Interviewer: An isoleucine on one of the target's strands lies beneath the nanobody's CDR3 loop. It belongs to a cupin type-2 domain-containing protein from Simkania.

The target sequence is: MEKRFHFQAMEWEPIKNKLSIRQVDGKNITILNAQFEKGCLVERHQHANEQVSYVLKGCLKGTVGENEYLLKEGDAILIPPNIPHDWKALEDTITLEVFSPTREKPQFND

The starting nanobody is: QVQLVESGGGLVQAGGSLRLSCAASGSVSNFSAMGWYRQAPGKQREVVATSFSDGATKYADSVKGRFTISRDNDKNTVDLQMNNLKPEDTADYYCRAYLLGPGGEPYTYWGQGTQVTVSS

Backbone model:
């Protein structure tokens, strides 16, 4: 069944210093906004999900695989599965992030 | 898994102080953030204070200068010292914790809540 979401009404979750998110999970897709304060570092990481990062406001600098990118408002990058990537927010930045398949949340024994 | 257990709530007169404590149990540590949220009757839940693993803290404007968050990583606890309490601080207070997985995926946890009532 379809669901309507108003991202602007959703609370920001402060998942680490200088980084907050608001996230919706579908069956096959995760979509989220990420809010970065200037200077926020997202250290090099990777995941099996294919990802698109779309800069809605601000500016990110970082590396995808072995290539460096500067993403400004309106820029997007497709990150293939299992390709290492990292980011630094050069100013206060808001992105739209899309993942496929849906991001898994590891289950602990409980 | 992770359990968050709050304590320290109760009834206090305006101008008084109260200390909330939240203990995280289970085999998981290294939370990227721990903090406190509150919900007053008929109102939306709001963030009160957050303590991040790098030592940074953030406070809602309404509590700055009155509330102090502190975190003990060895005990896996986060405390909220609430001073100069006002009737508008009356709410259920909830502990919240965040853990980041290797691919950056967030895990979130809530406590059961503890009631704070500030009488005028």
């Amino acid at each position: 069944m379809e669901k309507r979401f108003h991202f602007q009404a959703m609370e920001w979750e402060p998942i680490k210093n200088k980084l907050s998110i608001r996230q919706v999970d579908g069956k096959n897709i995760t979509i989220l906004n990420a809010q970065f304060e200037k200077g926020c570092l997202v250290e090099r990481h990777q995941h099996a999900n294919e990802q698109v990062s779309y800069v809605l406001k601000g500016c990110l600098k970082g590396t995808v695989g072995e290539n460096e990118y500067l993403l400004k408002e309106g820029d997007a990058i497709l990150i293939p599965p299992n390709i290492p990537h990292d980011w630094k927010a050069l100013e206060d930045t808001i992105t739209l992030e899309v993942f496929s398949p849906t991001r898994e949340k590891p289950q602990f024994n409980d | 898994q992770v359990q968050l257990v709050e304590s320290g709530g109760g009834l206090v007169q305006a101008g008084g102080s109260l200390r909330l404590s939240c203990a995280a149990s289970g085999s998981v540590s290294n939370f990227s953030a721990m903090g406190w949220y509150r919900q007053a009757p008929g109102k939306q839940r709001e963030v009160v204070a957050t303590s991040f693993s790098d030592g940074a803290t953030k406070y809602a404007d309404s509590v700055k200068g009155r509330f102090t968050i502190s975190r003990d990583n060895d005990k896996n606890t986060v405390d909220l010292q609430m001073n100069n309490l006002k009737p508008e601080d009356t709410a259920d207070y909830y502990c919240r914790a965040y853990l980041l997985g290797p691919g950056g995926e967030p895990y979130t946890y809530w406590g059961q809540g503890t009631q704070v009532t500030v009488s005028s």

What surrounds that isoleucine?

Designer: Numbering each chain sequentially, it is I15, flanked on the target by E13, P14, K16 and N17. CDR2 also lies along this stretch, and CDR3 reaches across to the target's R103. All structures and binding effects here are computed, and none is measured in a laboratory.

Interviewer: The binder's L100 rests on the target's I15 and K16, and its G103 makes a backbone hydrogen bond to the target's R103. Which binds more strongly, L100Y with G103L or the parent?

Designer: The parent, by a large predicted margin. The variant has no reliable pose. Both substitutions add bulk and may crowd the loop, but neither can be singled out.

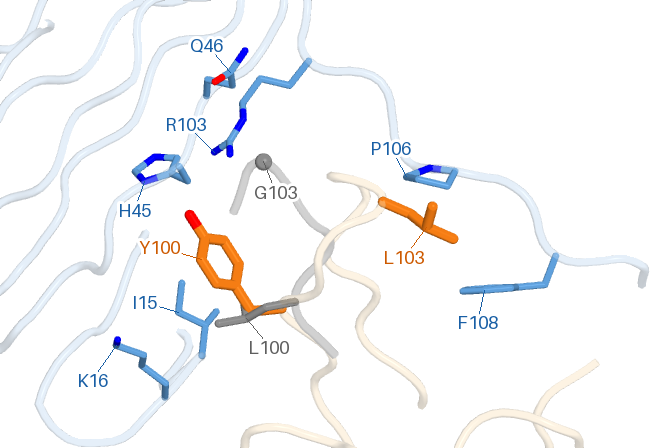
L100Y and G103L, laid onto the parent's pose near target I15, K16 and R103, with old side chains gray, new ones orange and target residues blue. Here and below, any dashes link polar atoms that lie close in one sampled model; the text goes by what most predictions agree on, which may be fewer bonds.

Interviewer: The binder's G104 also bonds to the target's R103 through its backbone. Is G104F a gain, a loss or a wash?

Designer: A predicted gain, so this becomes the parent. The bond stays, and the ring settles against the target's K16, L19, V42 and H45. It probably covers a largely nonpolar patch that glycine leaves bare.

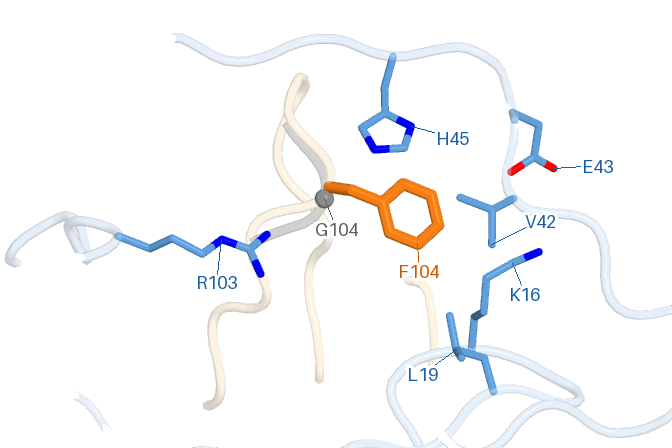
G104F with target K16, L19, V42 and H45.

Interviewer: The binder's D54 hydrogen-bonds to the target's N17, while Y98 bonds to E13 and lies over E13, P14 and I15. Should D54S with Y98W go into affinity maturation?

Designer: No, the pair is predicted to undermine binding badly. Serine keeps the N17 bond but loses the packing there. Tryptophan bonds to the P14 backbone and leaves E13. Either loss could matter.

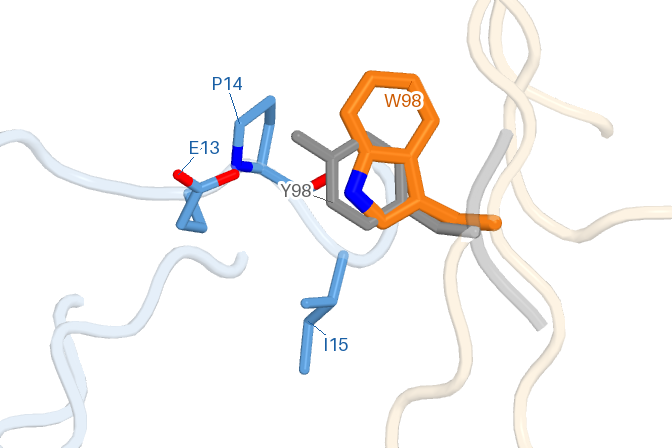
Y98W with target E13, P14 and I15.

Interviewer: In CDR2, F52 sits against the target's P14, K16 and N17. How does F52L rank against the parent?

Designer: Far weaker in the prediction, with no dependable pose. Leucine is still hydrophobic, so I infer that this surface needs the breadth of a flat ring.

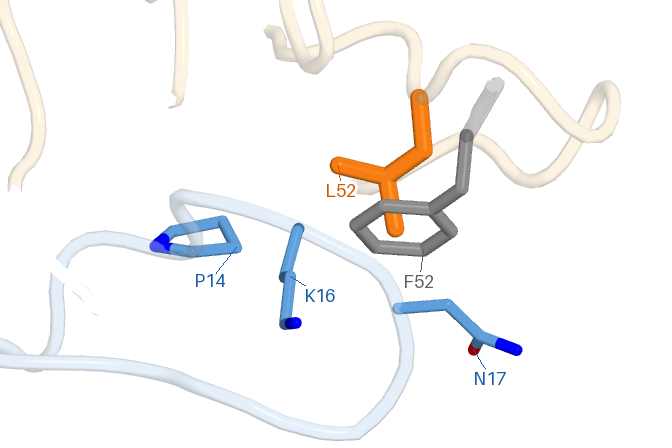
F52L with target P14, K16 and N17.

Interviewer: A quick check on L100T, replacing the leucine on the target's I15 and K16: gain, loss or wash?

Designer: A large predicted loss. Threonine keeps both contacts and bonds to the I15 backbone, and the binder's G101 and P102 form backbone bonds to K16. But F104 loses the target's K16 and H45. A small polar residue seems to rearrange the loop at the ring's expense, despite the extra hydrogen bonds.

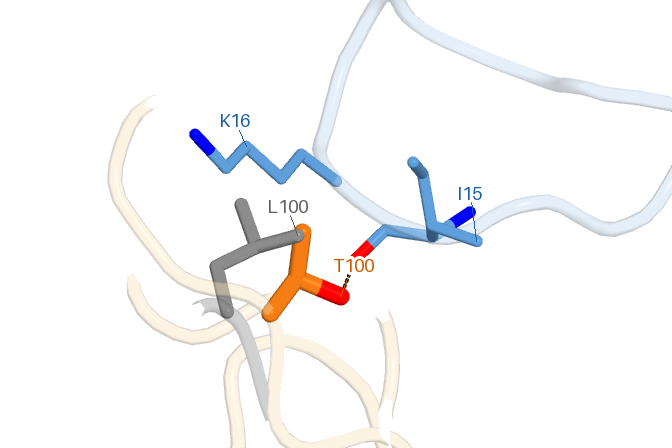
L100T with target I15 and K16.

Interviewer: In this parent, the binder's P106 touches the target's I21. Is P106I worth taking into maturation?

Designer: It's optional, as predicted binding is about unchanged, and the parent stays. Isoleucine reaches both I15 and I21, but the binder's Y107 loses the target's K105. Those changes may cancel.

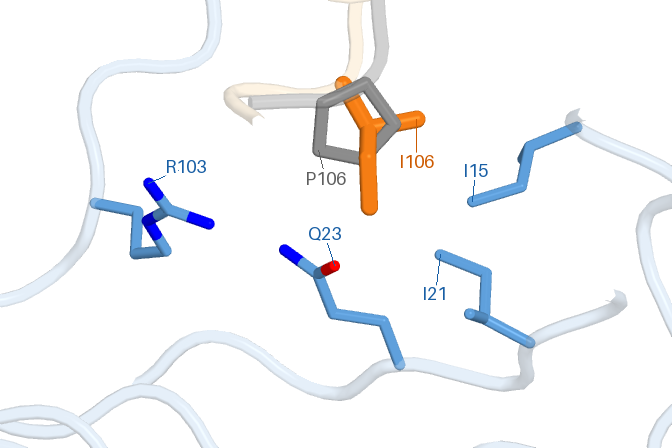
P106I with target I15 and I21.

Interviewer: D54N changes the binder's hydrogen-bonding partner for N17, and F104M replaces the ring on the target's K16, L19, V42 and H45. Does that variant or the parent bind more strongly?

Designer: The parent is predicted to. Asparagine touches N17 without bonding, and the binder's A56 loses contact with N17. Methionine keeps V42 and H45 but misses K16 and L19. Both sites look less well covered, so I can't apportion the loss.

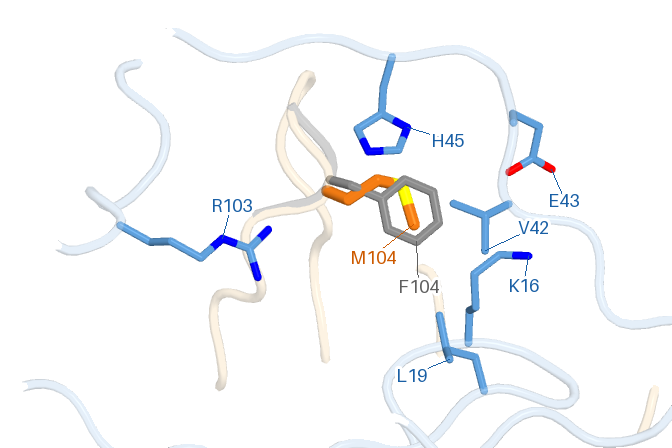
F104M with target K16, L19, V42 and H45.

Interviewer: The binder's Y98 covers the target's E13, P14 and I15, while G103 just brushes H45, Q46, H47 and R103. Gain or loss for Y98N with G103H?

Designer: A heavy computed loss. Histidine meets Q46 and H47 and bonds to the Q46 backbone. Asparagine keeps the E13 bond but gives up the ring's packing. That may be the cost, though histidine could also strain the loop.

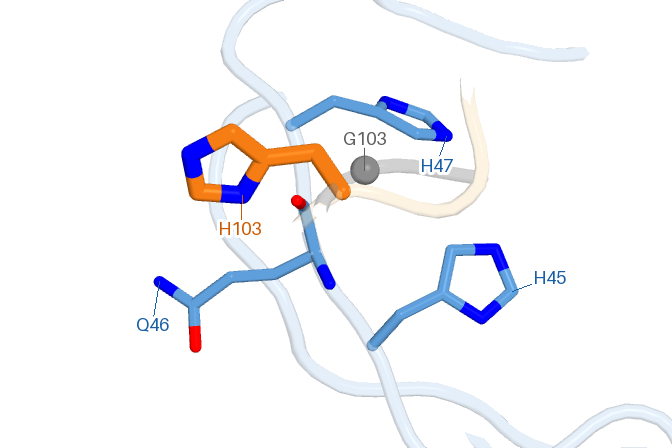
G103H with target H45, Q46 and H47.

Interviewer: Should L100I, at the leucine lying on the target's I15 and K16, go into maturation?

Designer: It could, but binding is predicted to be unaffected, so leucine stays. Isoleucine holds the same contacts, although the binder's A56 loses N17. Set beside threonine, this suggests that the position needs a nonpolar chain of about leucine's size.

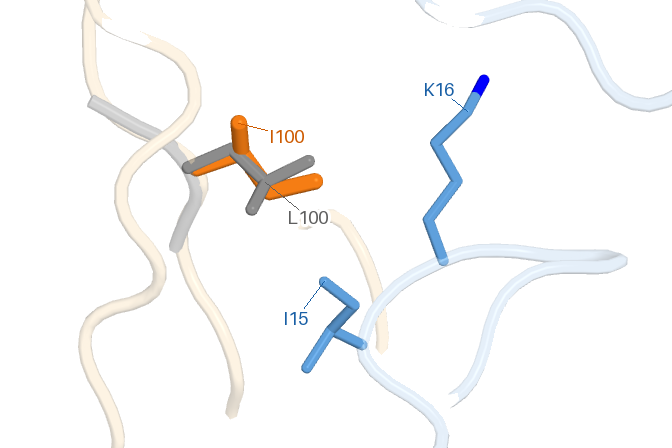
L100I with target I15 and K16.

Interviewer: The binder's A56 leans on the target's N17. How does A56G compare with the parent?

Designer: They look equivalent in the prediction, and alanine stays. Glycine only grazes N17, so the methyl group probably contributes little.

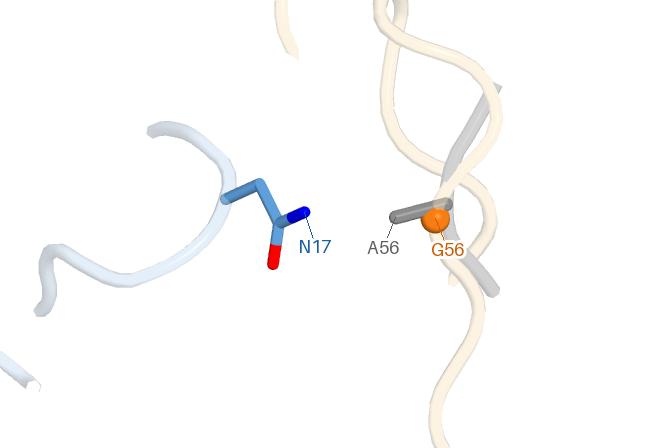
A56G with target N17.

Interviewer: F52Q replaces the ring on the target's P14, K16 and N17, and P106M replaces the proline on I21. Gain, loss or wash?

Designer: A large predicted loss, with no trustworthy pose. I suspect the missing ring, since F52L alone has a similar effect, but methionine may contribute.

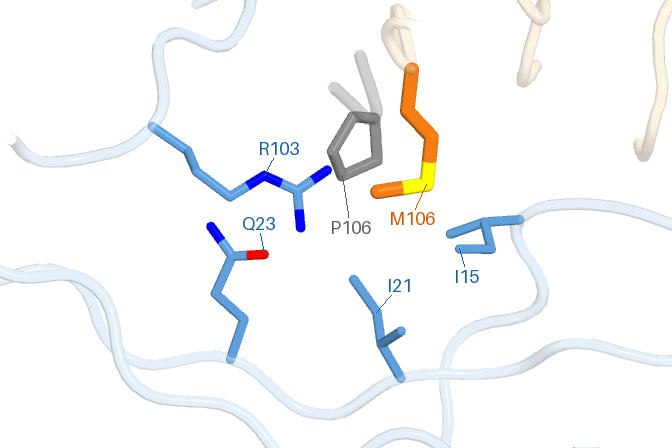
P106M with target I15 and I21.

Interviewer: Y98A trims the binder's tyrosine on E13, P14 and I15 to a methyl group. Does it belong in maturation?

Designer: No, it is expected to weaken binding. Alanine hardly reaches the target's P14 and I15, and the E13 bond is gone. The binder's S32, R96 and P106 pick up contacts with K16, P14 and I15 respectively, apparently too little to replace the tyrosine.

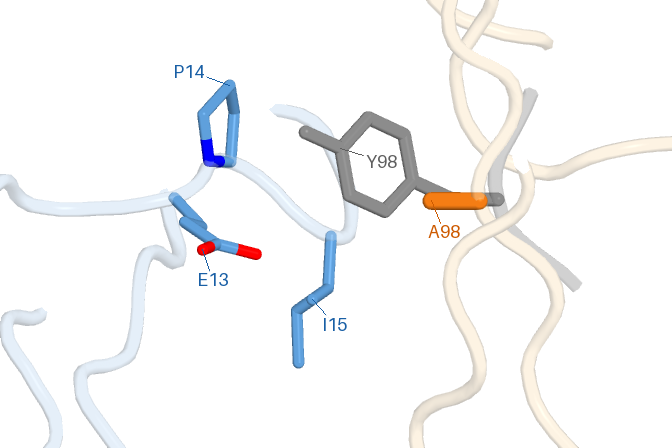
Y98A with target E13, P14 and I15.

Interviewer: The binder's P106 touches the target's I21, and T108 has no lasting target contact. Rank P106I with T108G against the parent.

Designer: The variant is predicted to be stronger, and both substitutions carry forward. Isoleucine spans I15 and I21, while glycine only skims the target's P106. Since P106I alone is neutral, T108G matters in this combination. Its contacts don't explain why, though a freer backbone might help the loop settle.

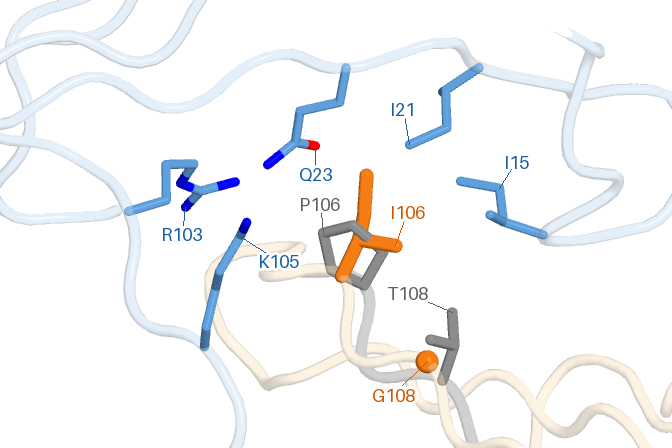
P106I and T108G with target I15, I21 and K105.

Interviewer: The binder's G103 and F104 both make backbone bonds to the target's R103, and the ring covers K16, L19, V42 and H45. What about swapping them, G103F with F104G?

Designer: A large predicted loss. G104 keeps its bond but leaves the patch empty. F103 loses its bond and merely brushes the target's H45, Q46 and H47. The ring seems useful only where it points into the patch.

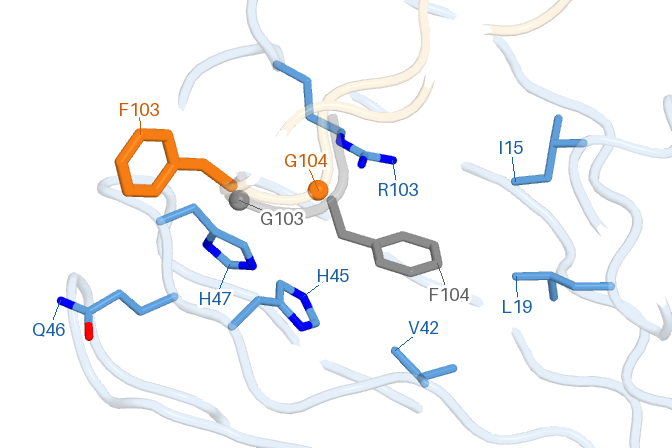
G103F and F104G with target L19, V42, H45, Q46 and H47.

Interviewer: G103D changes that backbone-bonded glycine, and I106M changes the isoleucine on the target's I15 and I21. Should they go into maturation?

Designer: No, they are predicted to reduce binding sharply. Aspartate keeps the bond to the target's R103 and touches H47, and methionine keeps both contacts, but the binder's F104 loses K16. The contacts don't fully explain so large a drop.

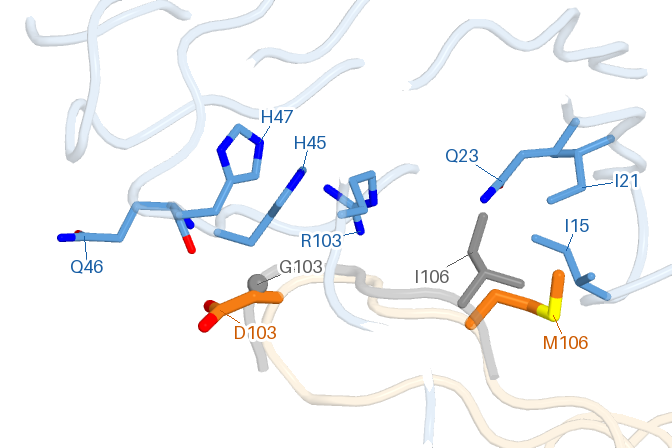
G103D and I106M with target I15, I21, H47 and R103.

Interviewer: Y98Q replaces the ring over the target's E13, P14 and I15, and G108H replaces the glycine skimming its P106. Which is stronger, variant or parent?

Designer: The parent, by far, in the prediction. No convincing pose emerges for the variant. Losing the ring or constraining the loop's backbone could each be responsible.

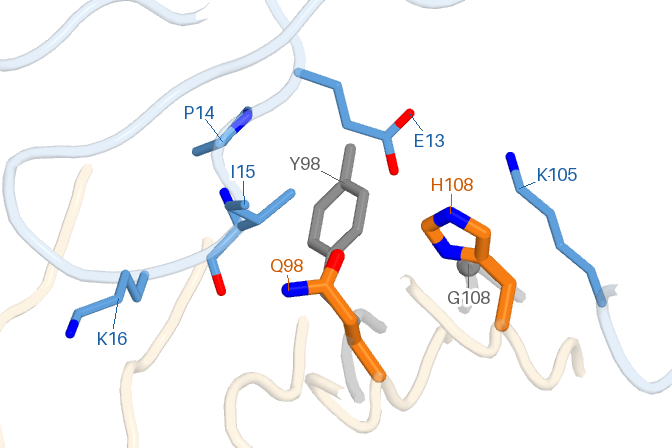
Y98Q and G108H with target E13, P14, I15 and K105.

Interviewer: The binder's V28, in CDR1, makes no consistent target contact. Is V28G a gain, a loss or a wash?

Designer: A predicted wash, so the parent stays. Glycine also keeps clear of the target, which probably explains it.

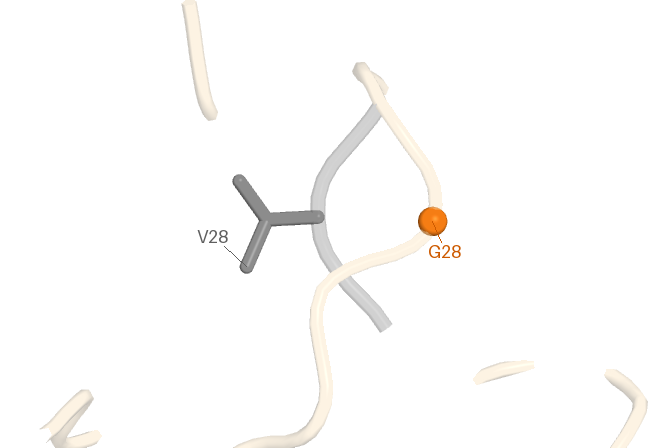
V28G, with the old binder laid onto the new pose and no target residue close enough to draw.

Interviewer: Now V28G, at that noncontacting valine, comes with Y98F, which removes the hydroxyl from the tyrosine bonded to the target's E13. Into maturation?

Designer: Yes, the pair is predicted to boost binding and becomes the parent. Phenylalanine still covers E13, P14 and I15. The binder's framework Y37 now bonds to E13, and A33 meets I15. With V28G neutral alone, Y98F is the likely source. The ring appears to matter more than the hydroxyl, whose role Y37 can take over.

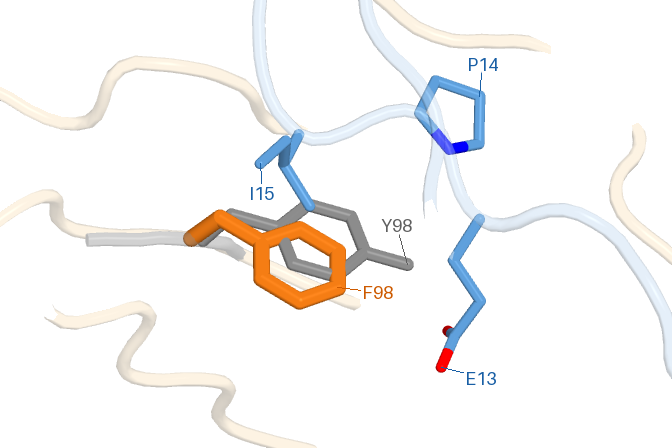
Y98F with target E13, P14 and I15.

Interviewer: The binder's P102 lightly touches the target's H45 and Q46, and G103 bonds to its R103. How does P102G with G103R rank?

Designer: Far below the parent in predicted binding. The new arginine only grazes H45, Q46 and H47. The backbone bond disappears, as does the salt bridge from the binder's E105 to the target's R103. Charge repulsion or a loop loosened by losing proline could be the cause.

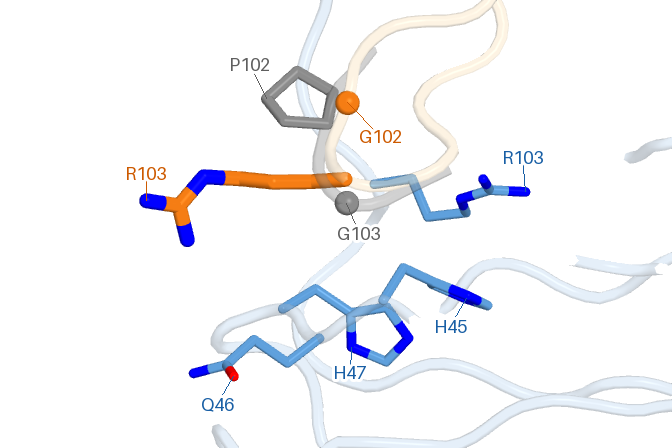
P102G and G103R with target H45, Q46, H47 and R103.

Interviewer: Which design comes out best overall?

Designer: The one carrying V28G, Y98F, G104F, P106I and T108G. It has a confidently modelled interface and is predicted to bind far better than the start.

Its sequence is: QVQLVESGGGLVQAGGSLRLSCAASGSGSNFSAMGWYRQAPGKQREVVATSFSDGATKYADSVKGRFTISRDNDKNTVDLQMNNLKPEDTADYYCRAFLLGPGFEIYGYWGQGTQVTVSS

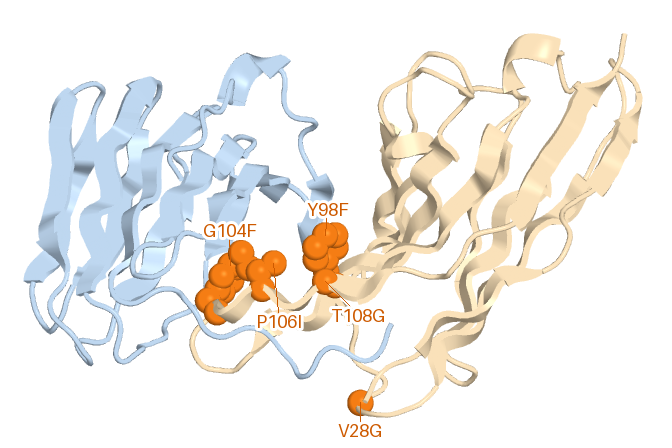
The whole final complex, with the target pale blue, the binder pale orange and side chains that differ from the start as orange spheres.

Interviewer: So what does this target want from a binder?

Designer: The predictions favor nonpolar cover over the target's stretch from E13 to N17 and the neighboring patch at L19, V42 and H45. On the binder, that means phenylalanine at 52, 98 and 104, leucine or isoleucine at 100, and isoleucine at 106 paired with glycine at 108. Polar partners complete the modelled interface: Y37 and R96 for the target's E13, D54 for N17, K58 for E37, and E105 and the loop backbone for R103. Positions 28 and 56 tolerate glycine.

The predictions argue against removing those rings or putting a small polar residue at 100, even when hydrogen bonds are gained. They also favor keeping glycine at 103, since every variant that replaces it fares far worse, although each carries a second substitution.